User: An arginine lies one helical turn from a glycine at the binding site of my target, a DinB family protein from the PVC group.

Target: MPLTTVINESFDRSFTLYRDLIESIEESTLSSKLARLPSNTLGLQLWCVIGARESFSKAIQANQWSGFSCSLENTDNKVSVAEALHRSESAVSEALETIAEFSDVQNRLIIDLLEHEAAHHGQLIRYLYGLKLTIPASWKSKYALD

Starting minibinder: QSREERLFERLERLNERYEAGTQKVAQLAKRAGESGSPADEEEFQRAMREFMREFGRDWQEFIREVARQ

This is the structural model for those sequences.
């Protein structure tokens, strides 16, 4: 199995988790924070995910890091967040399709992005339980949640 | 055992460890969210950092082996 196929499958699993999350929450939840723990809003968590995908995808294609930016302007609007998640998935997939041979820089960027995806899964599980949200079936399966 | 078979077996082990590690971290995240306790939050964050470091190291080593042809 080619390495690029394994990497793409790993991202696709994470993409599904974020799509299922945004679909399952009410729009007002995007502006919510955890009451007792230090946190940003749920929308800002997703802003960070989207921005990382866009920034790392650009860096992968350029073979060098060139800074963080995010195209999502409205973290409190469900449609805006869902559309930005979708665009960011395409950015990642396109960047990975352009790699004929992985450089050391590109390999590091790809792994850093995978780590970032997973780190926010962990951060967001705190919101699922701390805000008593409905847990999407894909998250229950992936993380053995109830 | 061929080189391709060894790499596939290593990939399988990496995926198994990744899956187990993410589930452990997820249970700590659940506890922190449920309790709102600073101690539970600290345990979650420590486990997350350790998992990310181990994950990054293991995958880099694997990718170097794949590229070594």

How do they meet?

Expert: That arginine, Arg126, pairs with binder Glu41. The binder's two helices cover a target surface that includes Leu3, Ile111, Gly122 and Tyr143. Every structure and binding effect here is inferred by computation rather than measured.

User: Binder Gly33 grazes target Arg126, Tyr129 and Gly130, Phe44 rests on Gly122 and Arg126, and the Gly56 backbone hydrogen-bonds to Glu115. Claim: the variant with p.Gly33Tyr, p.Phe44His and p.Gly56Arg is a better binder. Agree or disagree?

Expert: Disagree; it is predicted to bind far worse, with no reliable pose. Large side chains replacing glycines may crowd the interface, but no single change can be blamed. The start remains the parent sequence, which only an improved variant replaces.

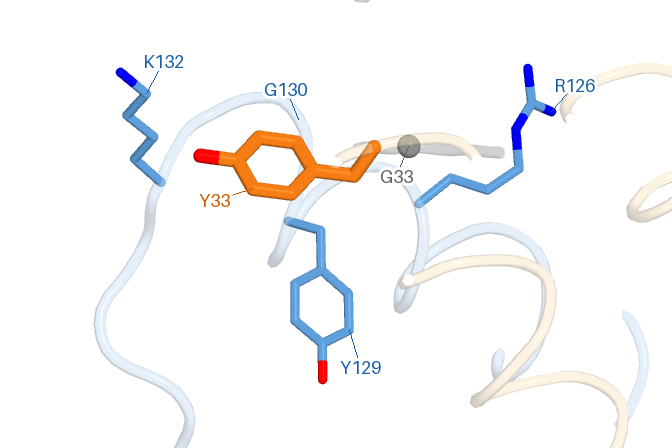
Binder p.Gly33Tyr, with the old residue gray, the new one orange, and target Arg126, Tyr129 and Gly130 blue. These views use one predicted model apiece and draw its polar contacts as dashes; the text follows the consensus of the predictions, so the two can differ.

User: Binder Glu19 forms a salt bridge with target Lys142, Gln27 hydrogen-bonds to the backbone of Tyr143 and Ala144, and Phe55 meets Leu114 and Glu115. True or false: with p.Glu19Phe, p.Gln27Lys and p.Phe55Leu, it no longer binds as well.

Expert: True; predicted binding is much weaker, and the binder's placement becomes uncertain. Disturbing two polar links and an aromatic contact together probably costs too much.

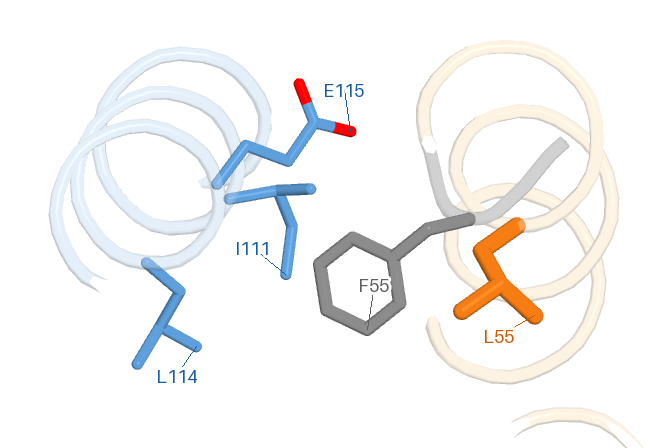
Binder p.Phe55Leu beside target Ile111, Leu114 and Glu115.

User: Binder Thr22 contacts target Tyr143, while Gly36 skims Arg36 and Leu37, and Gln45 skims Arg126. Is the binder worse after p.Thr22Leu, p.Gly36Asp and p.Gln45Met?

Expert: Yes, it is predicted to bind worse. Leu22 keeps the contact with target Tyr143, Asp36 lies against Arg36 and hydrogen-bonds to its backbone, and Met45 brushes Gln123. Binder Phe55 loses Glu115, suggesting that the fit shifts elsewhere.

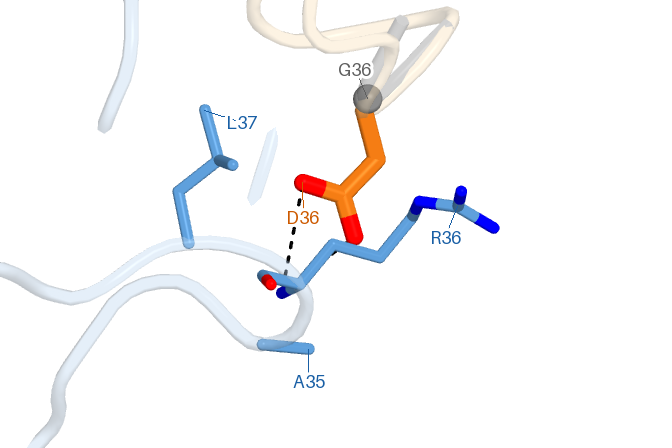
Binder p.Gly36Asp beside target Ala35, Arg36 and Leu37.

User: Ser37, in the binder's loop, just reaches target Leu37. How does p.Ser37Pro alter the interaction?

Expert: The computed interaction is greatly diminished. Pro37 makes no lasting target contact, but losing so faint a touch hardly explains the drop. Proline's restricted backbone may distort the turn between the helices.

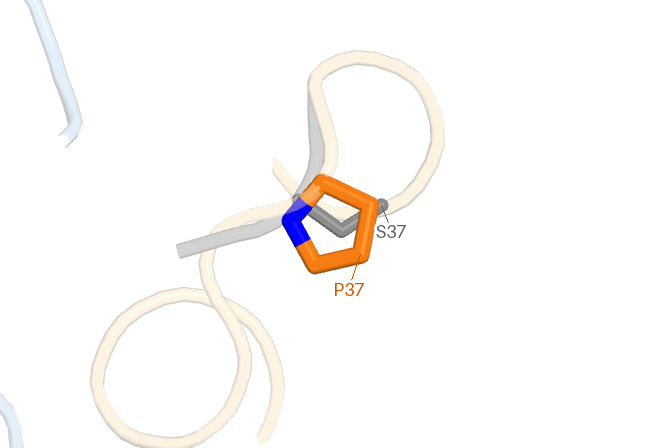
Binder p.Ser37Pro, with no target residue near enough to draw.

User: Binder Phe8 has no stable target contact, Met52 lies against target Glu115, and the Gly56 backbone bonds to that glutamate. Claim: p.Phe8Glu, p.Met52Lys and p.Gly56Ser make a better binder. Agree or disagree?

Expert: Agree, it is predicted to bind better and becomes the parent sequence. Lys52 stays against Glu115, while Glu8 and Ser56 have no consistent partner. Binder Ala29, Phe51 and Phe55 gain contacts with target Gly122, Ala118 and Ile111, respectively. A positive charge near Glu115 may help, though no salt bridge appears and the changes share the credit.

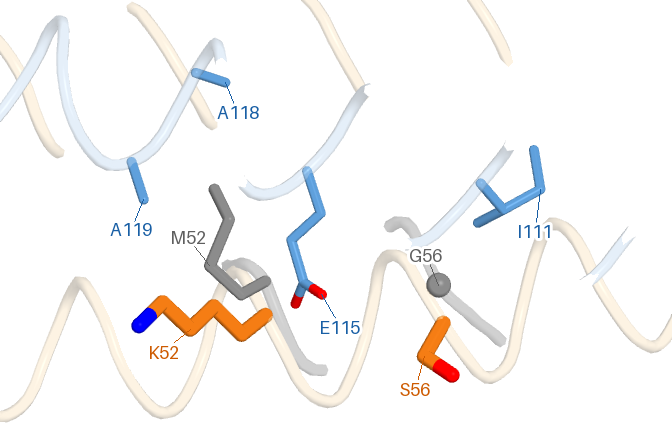
Binder p.Met52Lys and p.Gly56Ser beside target Ile111, Glu115, Ala118 and Ala119.

User: Binder Ala32 touches target Arg126, Glu41 pairs with that arginine and touches Leu37, and Phe51 covers Ala118. True or false: with p.Ala32Val, p.Glu41Lys and p.Phe51Tyr, binding falls below that of the new parent sequence.

Expert: True, by a wide predicted margin. Val32 still meets Arg126, Tyr51 only grazes Ala118, and target Tyr143 gains contact with binder Thr22 but loses its bond to Gln27. Lys41 keeps Leu37 but puts a positive charge beside Arg126, making repulsion a likely contributor.

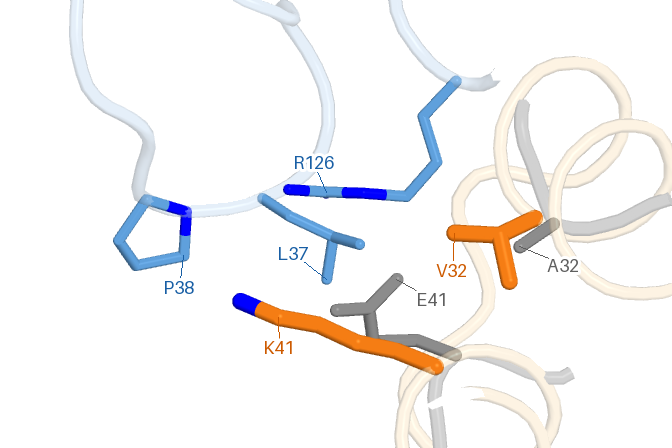
Binder p.Glu41Lys and p.Ala32Val beside target Leu37, Pro38 and Arg126.

User: Is the binder worse after p.Glu41Asn alone, which gives up the salt bridge to target Arg126?

Expert: No, predicted binding is about the same, so Glu41 stays. Asn41 touches target Leu37 and hydrogen-bonds to Arg126, suggesting that a neutral acceptor can serve here.

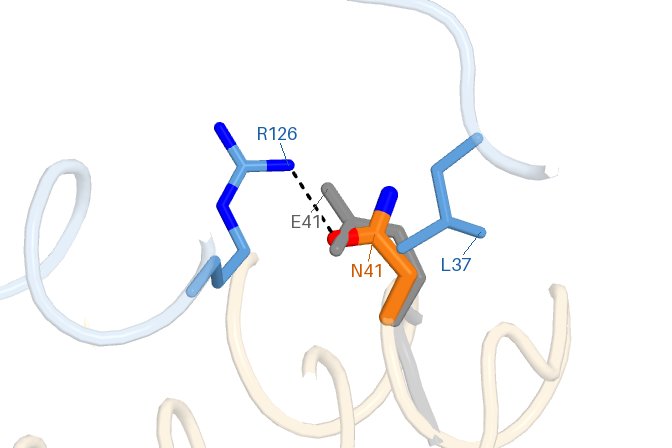
Binder p.Glu41Asn beside target Leu37 and Arg126.

User: Binder Ala29 sits against target Gly122 and Ile125, Glu41 against Leu37 and Arg126, and Met48 against Ala119. State how p.Ala29Val, p.Glu41Gln and p.Met48Lys alter the interaction.

Expert: The modelled interaction is sharply diminished, with no dependable pose. Branched valine may not fit so near the target helix, although the other changes could also be responsible.

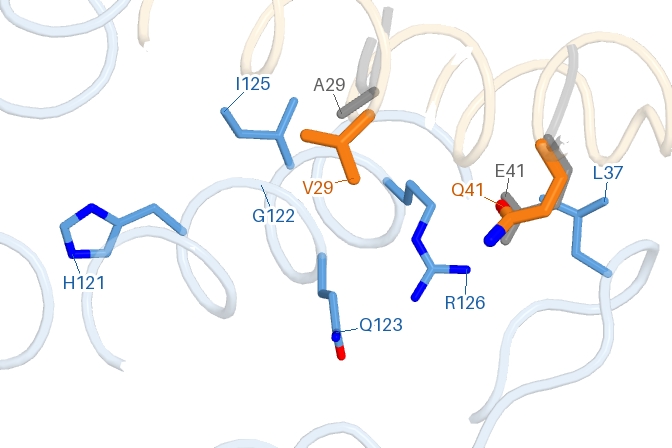
Binder p.Ala29Val and p.Glu41Gln, laid onto the parent's pose, beside target Leu37, Gly122, Ile125 and Arg126.

User: Binder Leu11 touches target Val6, Ala26 touches Tyr143, and Lys30 lies along Tyr129 while pairing with Asp146. Claim: p.Leu11Lys, p.Ala26Met and p.Lys30Leu improve binding. Agree or disagree?

Expert: Disagree; predicted binding is far worse. Lys11 reaches target Met1 and pairs with Glu9, Met26 contacts His121, Gly122, Ile125 and Tyr143, and Leu30 keeps only Tyr129. Binder Ser56 and Trp59 gain contacts, but Glu19 and Gln23 lose their hold on target Lys142. Extra bulk at position 26 and the lost Asp146 salt bridge may loosen the grip on the target's C-terminal end.

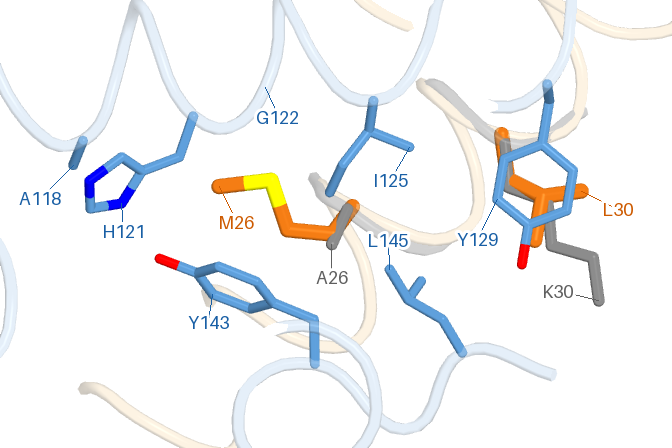
Binder p.Ala26Met and p.Lys30Leu beside target His121, Gly122, Ile125, Tyr129 and Tyr143.

User: Binder Thr22 now only brushes target Ala118 and Tyr143. True or false: with p.Thr22Lys, the binder no longer binds as well.

Expert: False; it is predicted to bind better, and Lys22 joins the parent sequence. It settles against Ala118, so its long hydrocarbon stem may add enough packing to outweigh the like charge of nearby target Lys142.

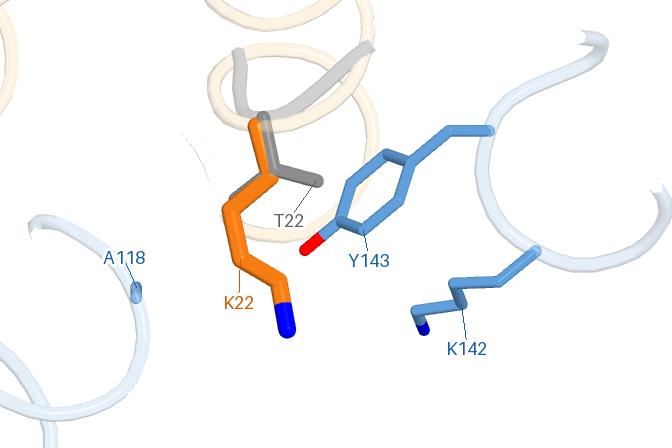
Binder p.Thr22Lys beside target Ala118, Lys142 and Tyr143.

User: Binder Phe44 covers target Gly122, Gln123 and Arg126. Is the binder worse after p.Phe44Val?

Expert: Yes, it is expected to bind worse. Val44 makes no persistent target contact, and binder Met48 shifts from target Ala119 to Gln123. Valine seems too short to fill the space over a glycine that the ring occupies.

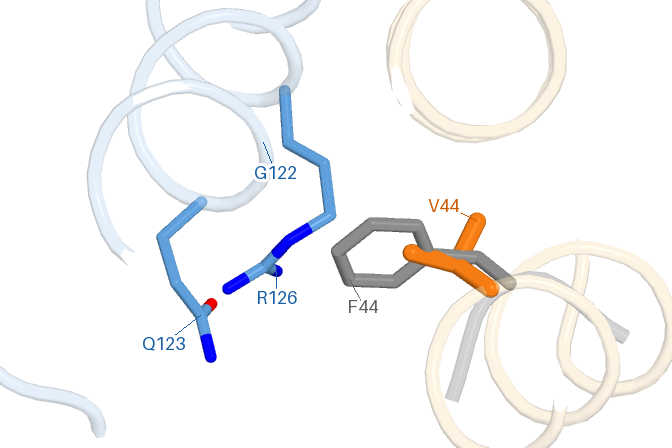
Binder p.Phe44Val beside target Gly122, Gln123 and Arg126.

User: Binder Ile63 contacts target Asn107 and Ile111. What does p.Ile63Gln do to the interaction?

Expert: It leaves predicted binding essentially unaltered and is not kept. Gln63 retains both contacts, adds target Leu3 and hydrogen-bonds to Asn107, while binder Tyr18 gains Leu114. The new bond may merely repay the cost of taking an amide out of water.

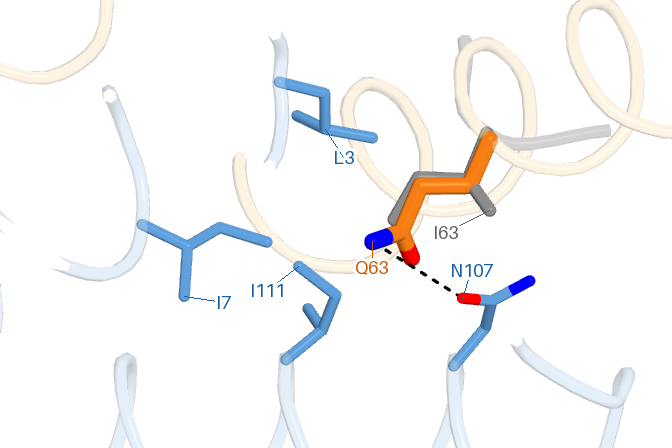
Binder p.Ile63Gln beside target Leu3, Ile7, Asn107 and Ile111.

User: Binder Tyr18 skims target Leu114 and Ala118, Ala29 meets Gly122 and Ile125, and Glu41 meets Leu37 and Arg126. Claim: the variant with p.Tyr18Phe, p.Ala29Gly and p.Glu41Asn binds better. Agree or disagree?

Expert: Disagree; it is computed to be about equal, so the parent sequence stands. Phe18 rests on Ala118, Gly29 only grazes Gly122, Ile125 and Arg126, and Asn41 again touches Leu37 and bonds to Arg126. Small packing gains and losses may cancel.

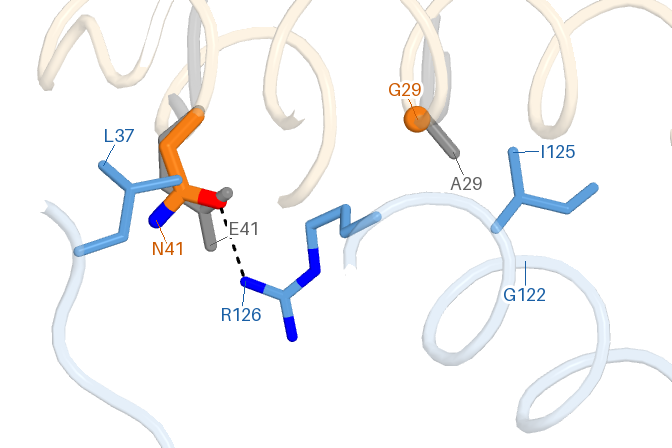
Binder p.Glu41Asn and p.Ala29Gly beside target Leu37, Gly122, Ile125 and Arg126.

User: Binder Met48 rests on target Ala119. True or false: p.Met48Leu weakens binding.

Expert: False; it is predicted to bind about as well, and Met48 stays. Leu48 also reaches Ala119, which apparently accepts either nonpolar shape.

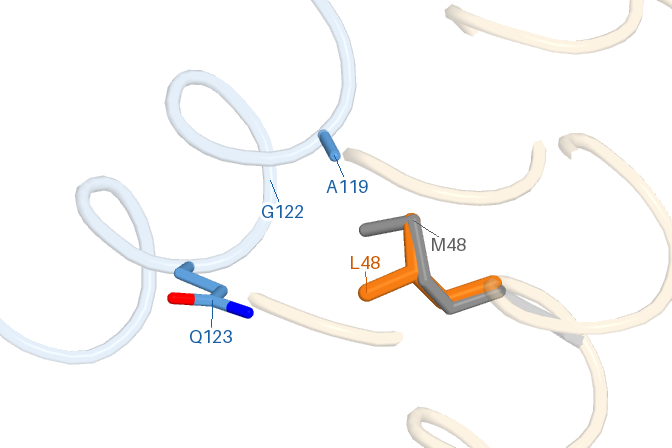
Binder p.Met48Leu beside target Ala119, Gly122 and Gln123.

User: Binder Asn15 just reaches target Val6, Met48 contacts Ala119, and Phe51 contacts Ala118. Is the binder worse after p.Asn15Met, p.Met48Lys and p.Phe51Leu?

Expert: No, it is predicted to bind better, and all three changes enter the parent sequence. Met15 lies against Val6, Lys48 keeps Ala119 and hydrogen-bonds to target Gln123, and Leu51 has no regular partner. Binder Gln45 also bonds to Gln123 and Trp59 gains target Ile7, while Phe55 loses Leu114 and Glu115, and Ile63 loses Ile111. Better coverage of the target's first helix and the bonds to Gln123 plausibly outweigh those losses, though no change is isolated.

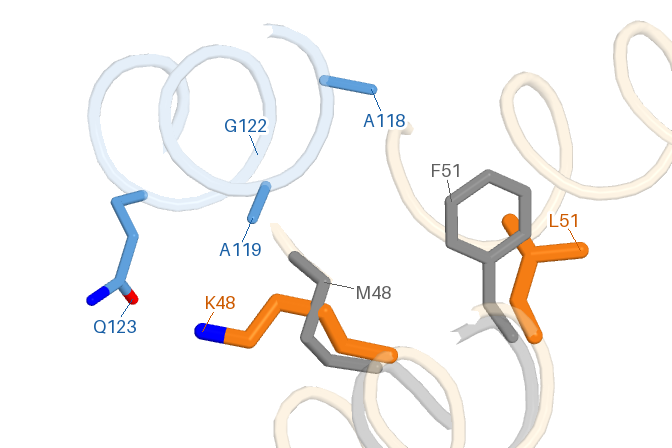
Binder p.Met48Lys and p.Phe51Leu beside target Ala118, Ala119, Gly122 and Gln123.

User: Binder Ile63 now touches only target Asn107. State how p.Ile63Gln alters the interaction in this setting.

Expert: Computed binding is again about unchanged, and Ile63 stays. Gln63 trades packing for a hydrogen bond to Asn107, seemingly an even exchange.

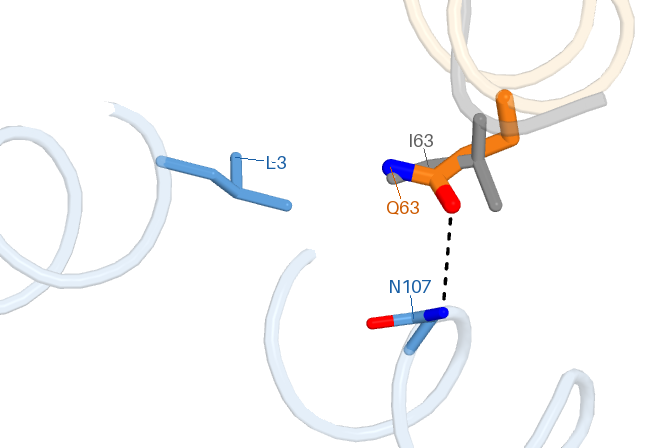
Binder p.Ile63Gln beside target Leu3 and Asn107.

User: Binder Gln45 and Lys48 bond to target Gln123, Lys48 also touches Ala119, and Trp59 spans Leu3, Ile7 and Ile111. Claim: p.Gln45Tyr, p.Lys48Met and p.Trp59Leu make a better binder. Agree or disagree?

Expert: Disagree; predicted binding is about equal, and none is kept. Tyr45 lies against target Gln123 and Arg126, hydrogen-bonding to the latter, Met48 keeps Ala119, and Leu59 reaches only Ile111. Binder Phe55 moves from Ile111 to Leu114 and Glu115, the Ser56 backbone bonds to Glu115, and Lys22 and Gln23 lose packing. The new contacts may offset the lost ones.

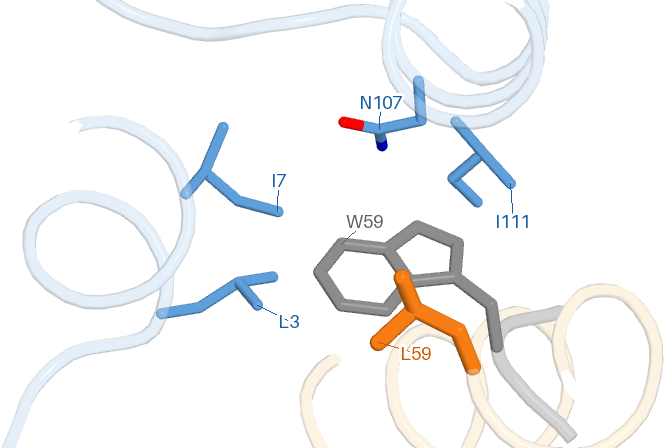
Binder p.Trp59Leu beside target Leu3, Ile7, Asn107 and Ile111.

User: Binder Glu8 grazes target Pro2, Glu34 leans on Tyr129, and Glu41 touches Leu37 and pairs with Arg126. True or false: with p.Glu8Gly, p.Glu34Asp and p.Glu41Lys, it no longer binds as well.

Expert: True; predicted binding is far weaker, and no trustworthy pose emerges. Repulsion between Lys41 and Arg126 would fit both variants carrying that lysine, although each includes other changes.

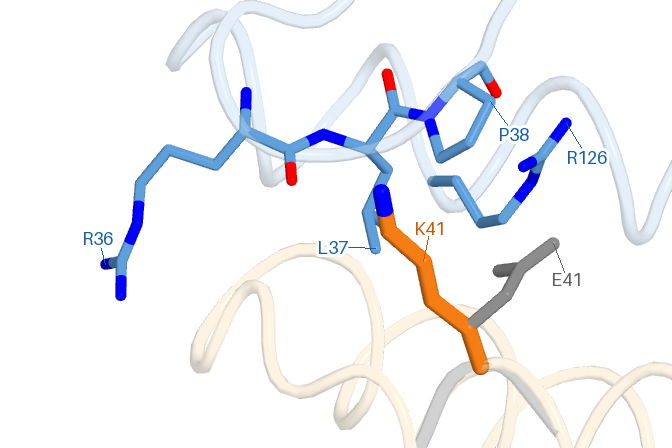
Binder p.Glu41Lys, laid onto the parent's pose, beside target Arg36, Leu37, Pro38 and Arg126.

User: Binder Gln45 hydrogen-bonds to target Gln123. How does p.Gln45Glu alter the interaction?

Expert: It leaves modelled binding about the same, so Gln45 stays. Glu45 holds no steady contact, suggesting that this hydrogen bond contributes little alone.

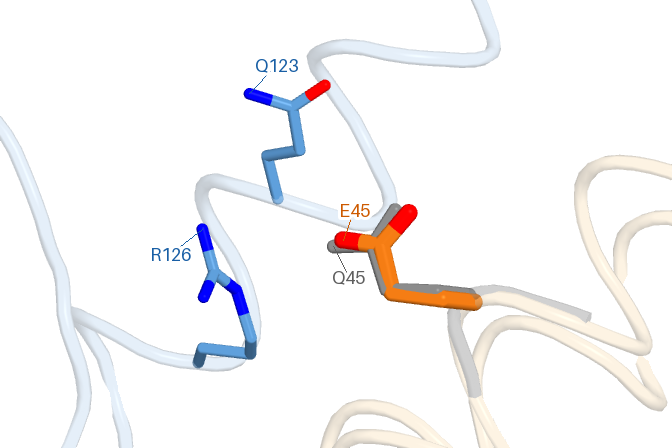
Binder p.Gln45Glu beside target Gln123 and Arg126.

User: Which design is best overall?

Expert: The current parent sequence, carrying p.Phe8Glu, p.Asn15Met, p.Thr22Lys, p.Met48Lys, p.Phe51Leu, p.Met52Lys and p.Gly56Ser. It is predicted to bind far better than the start, with a confidently modelled interface.

Its sequence: QSREERLEERLERLMERYEAGKQKVAQLAKRAGESGSPADEEEFQRAKRELKREFSRDWQEFIREVARQ

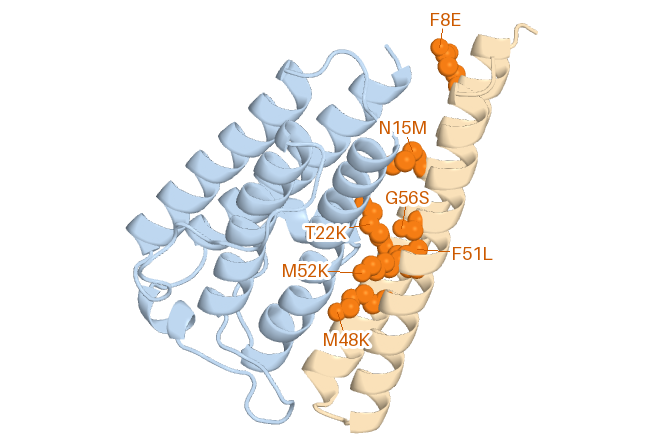
The final complex, with the target pale blue, the binder pale orange, and side chains that differ from the start as orange spheres.

User: What does this target want from a binder?

Expert: The predictions favor a hydrogen-bond acceptor, glutamate or asparagine, at binder position 41 facing target Arg126, and a large ring at 44 over Gly122. Small residues seem to suit binder positions 26 and 29, close against target Tyr143 and Ile125.

They also favor long side chains along the target helix bearing Glu115, Ala118 and Ala119, met by binder lysines 52, 22 and 48, respectively. Only Lys22 shows a benefit in isolation. Nonpolar binder residues at 11, 15, 55 and 59 cover target Leu3, Val6, Ile7 and Ile111, while binder Glu19, Gln23, Gln27 and Lys30 supply polar links to the target stretch from Lys142 to Asp146. Binder positions 45 and 63 appear more forgiving.

The predictions argue against proline at binder position 37 and valine at 44. Less directly, because these come with other changes, they argue against a positive charge at 41, added bulk at 26, 29 or 33, and breaking the polar links to the target's C-terminal end.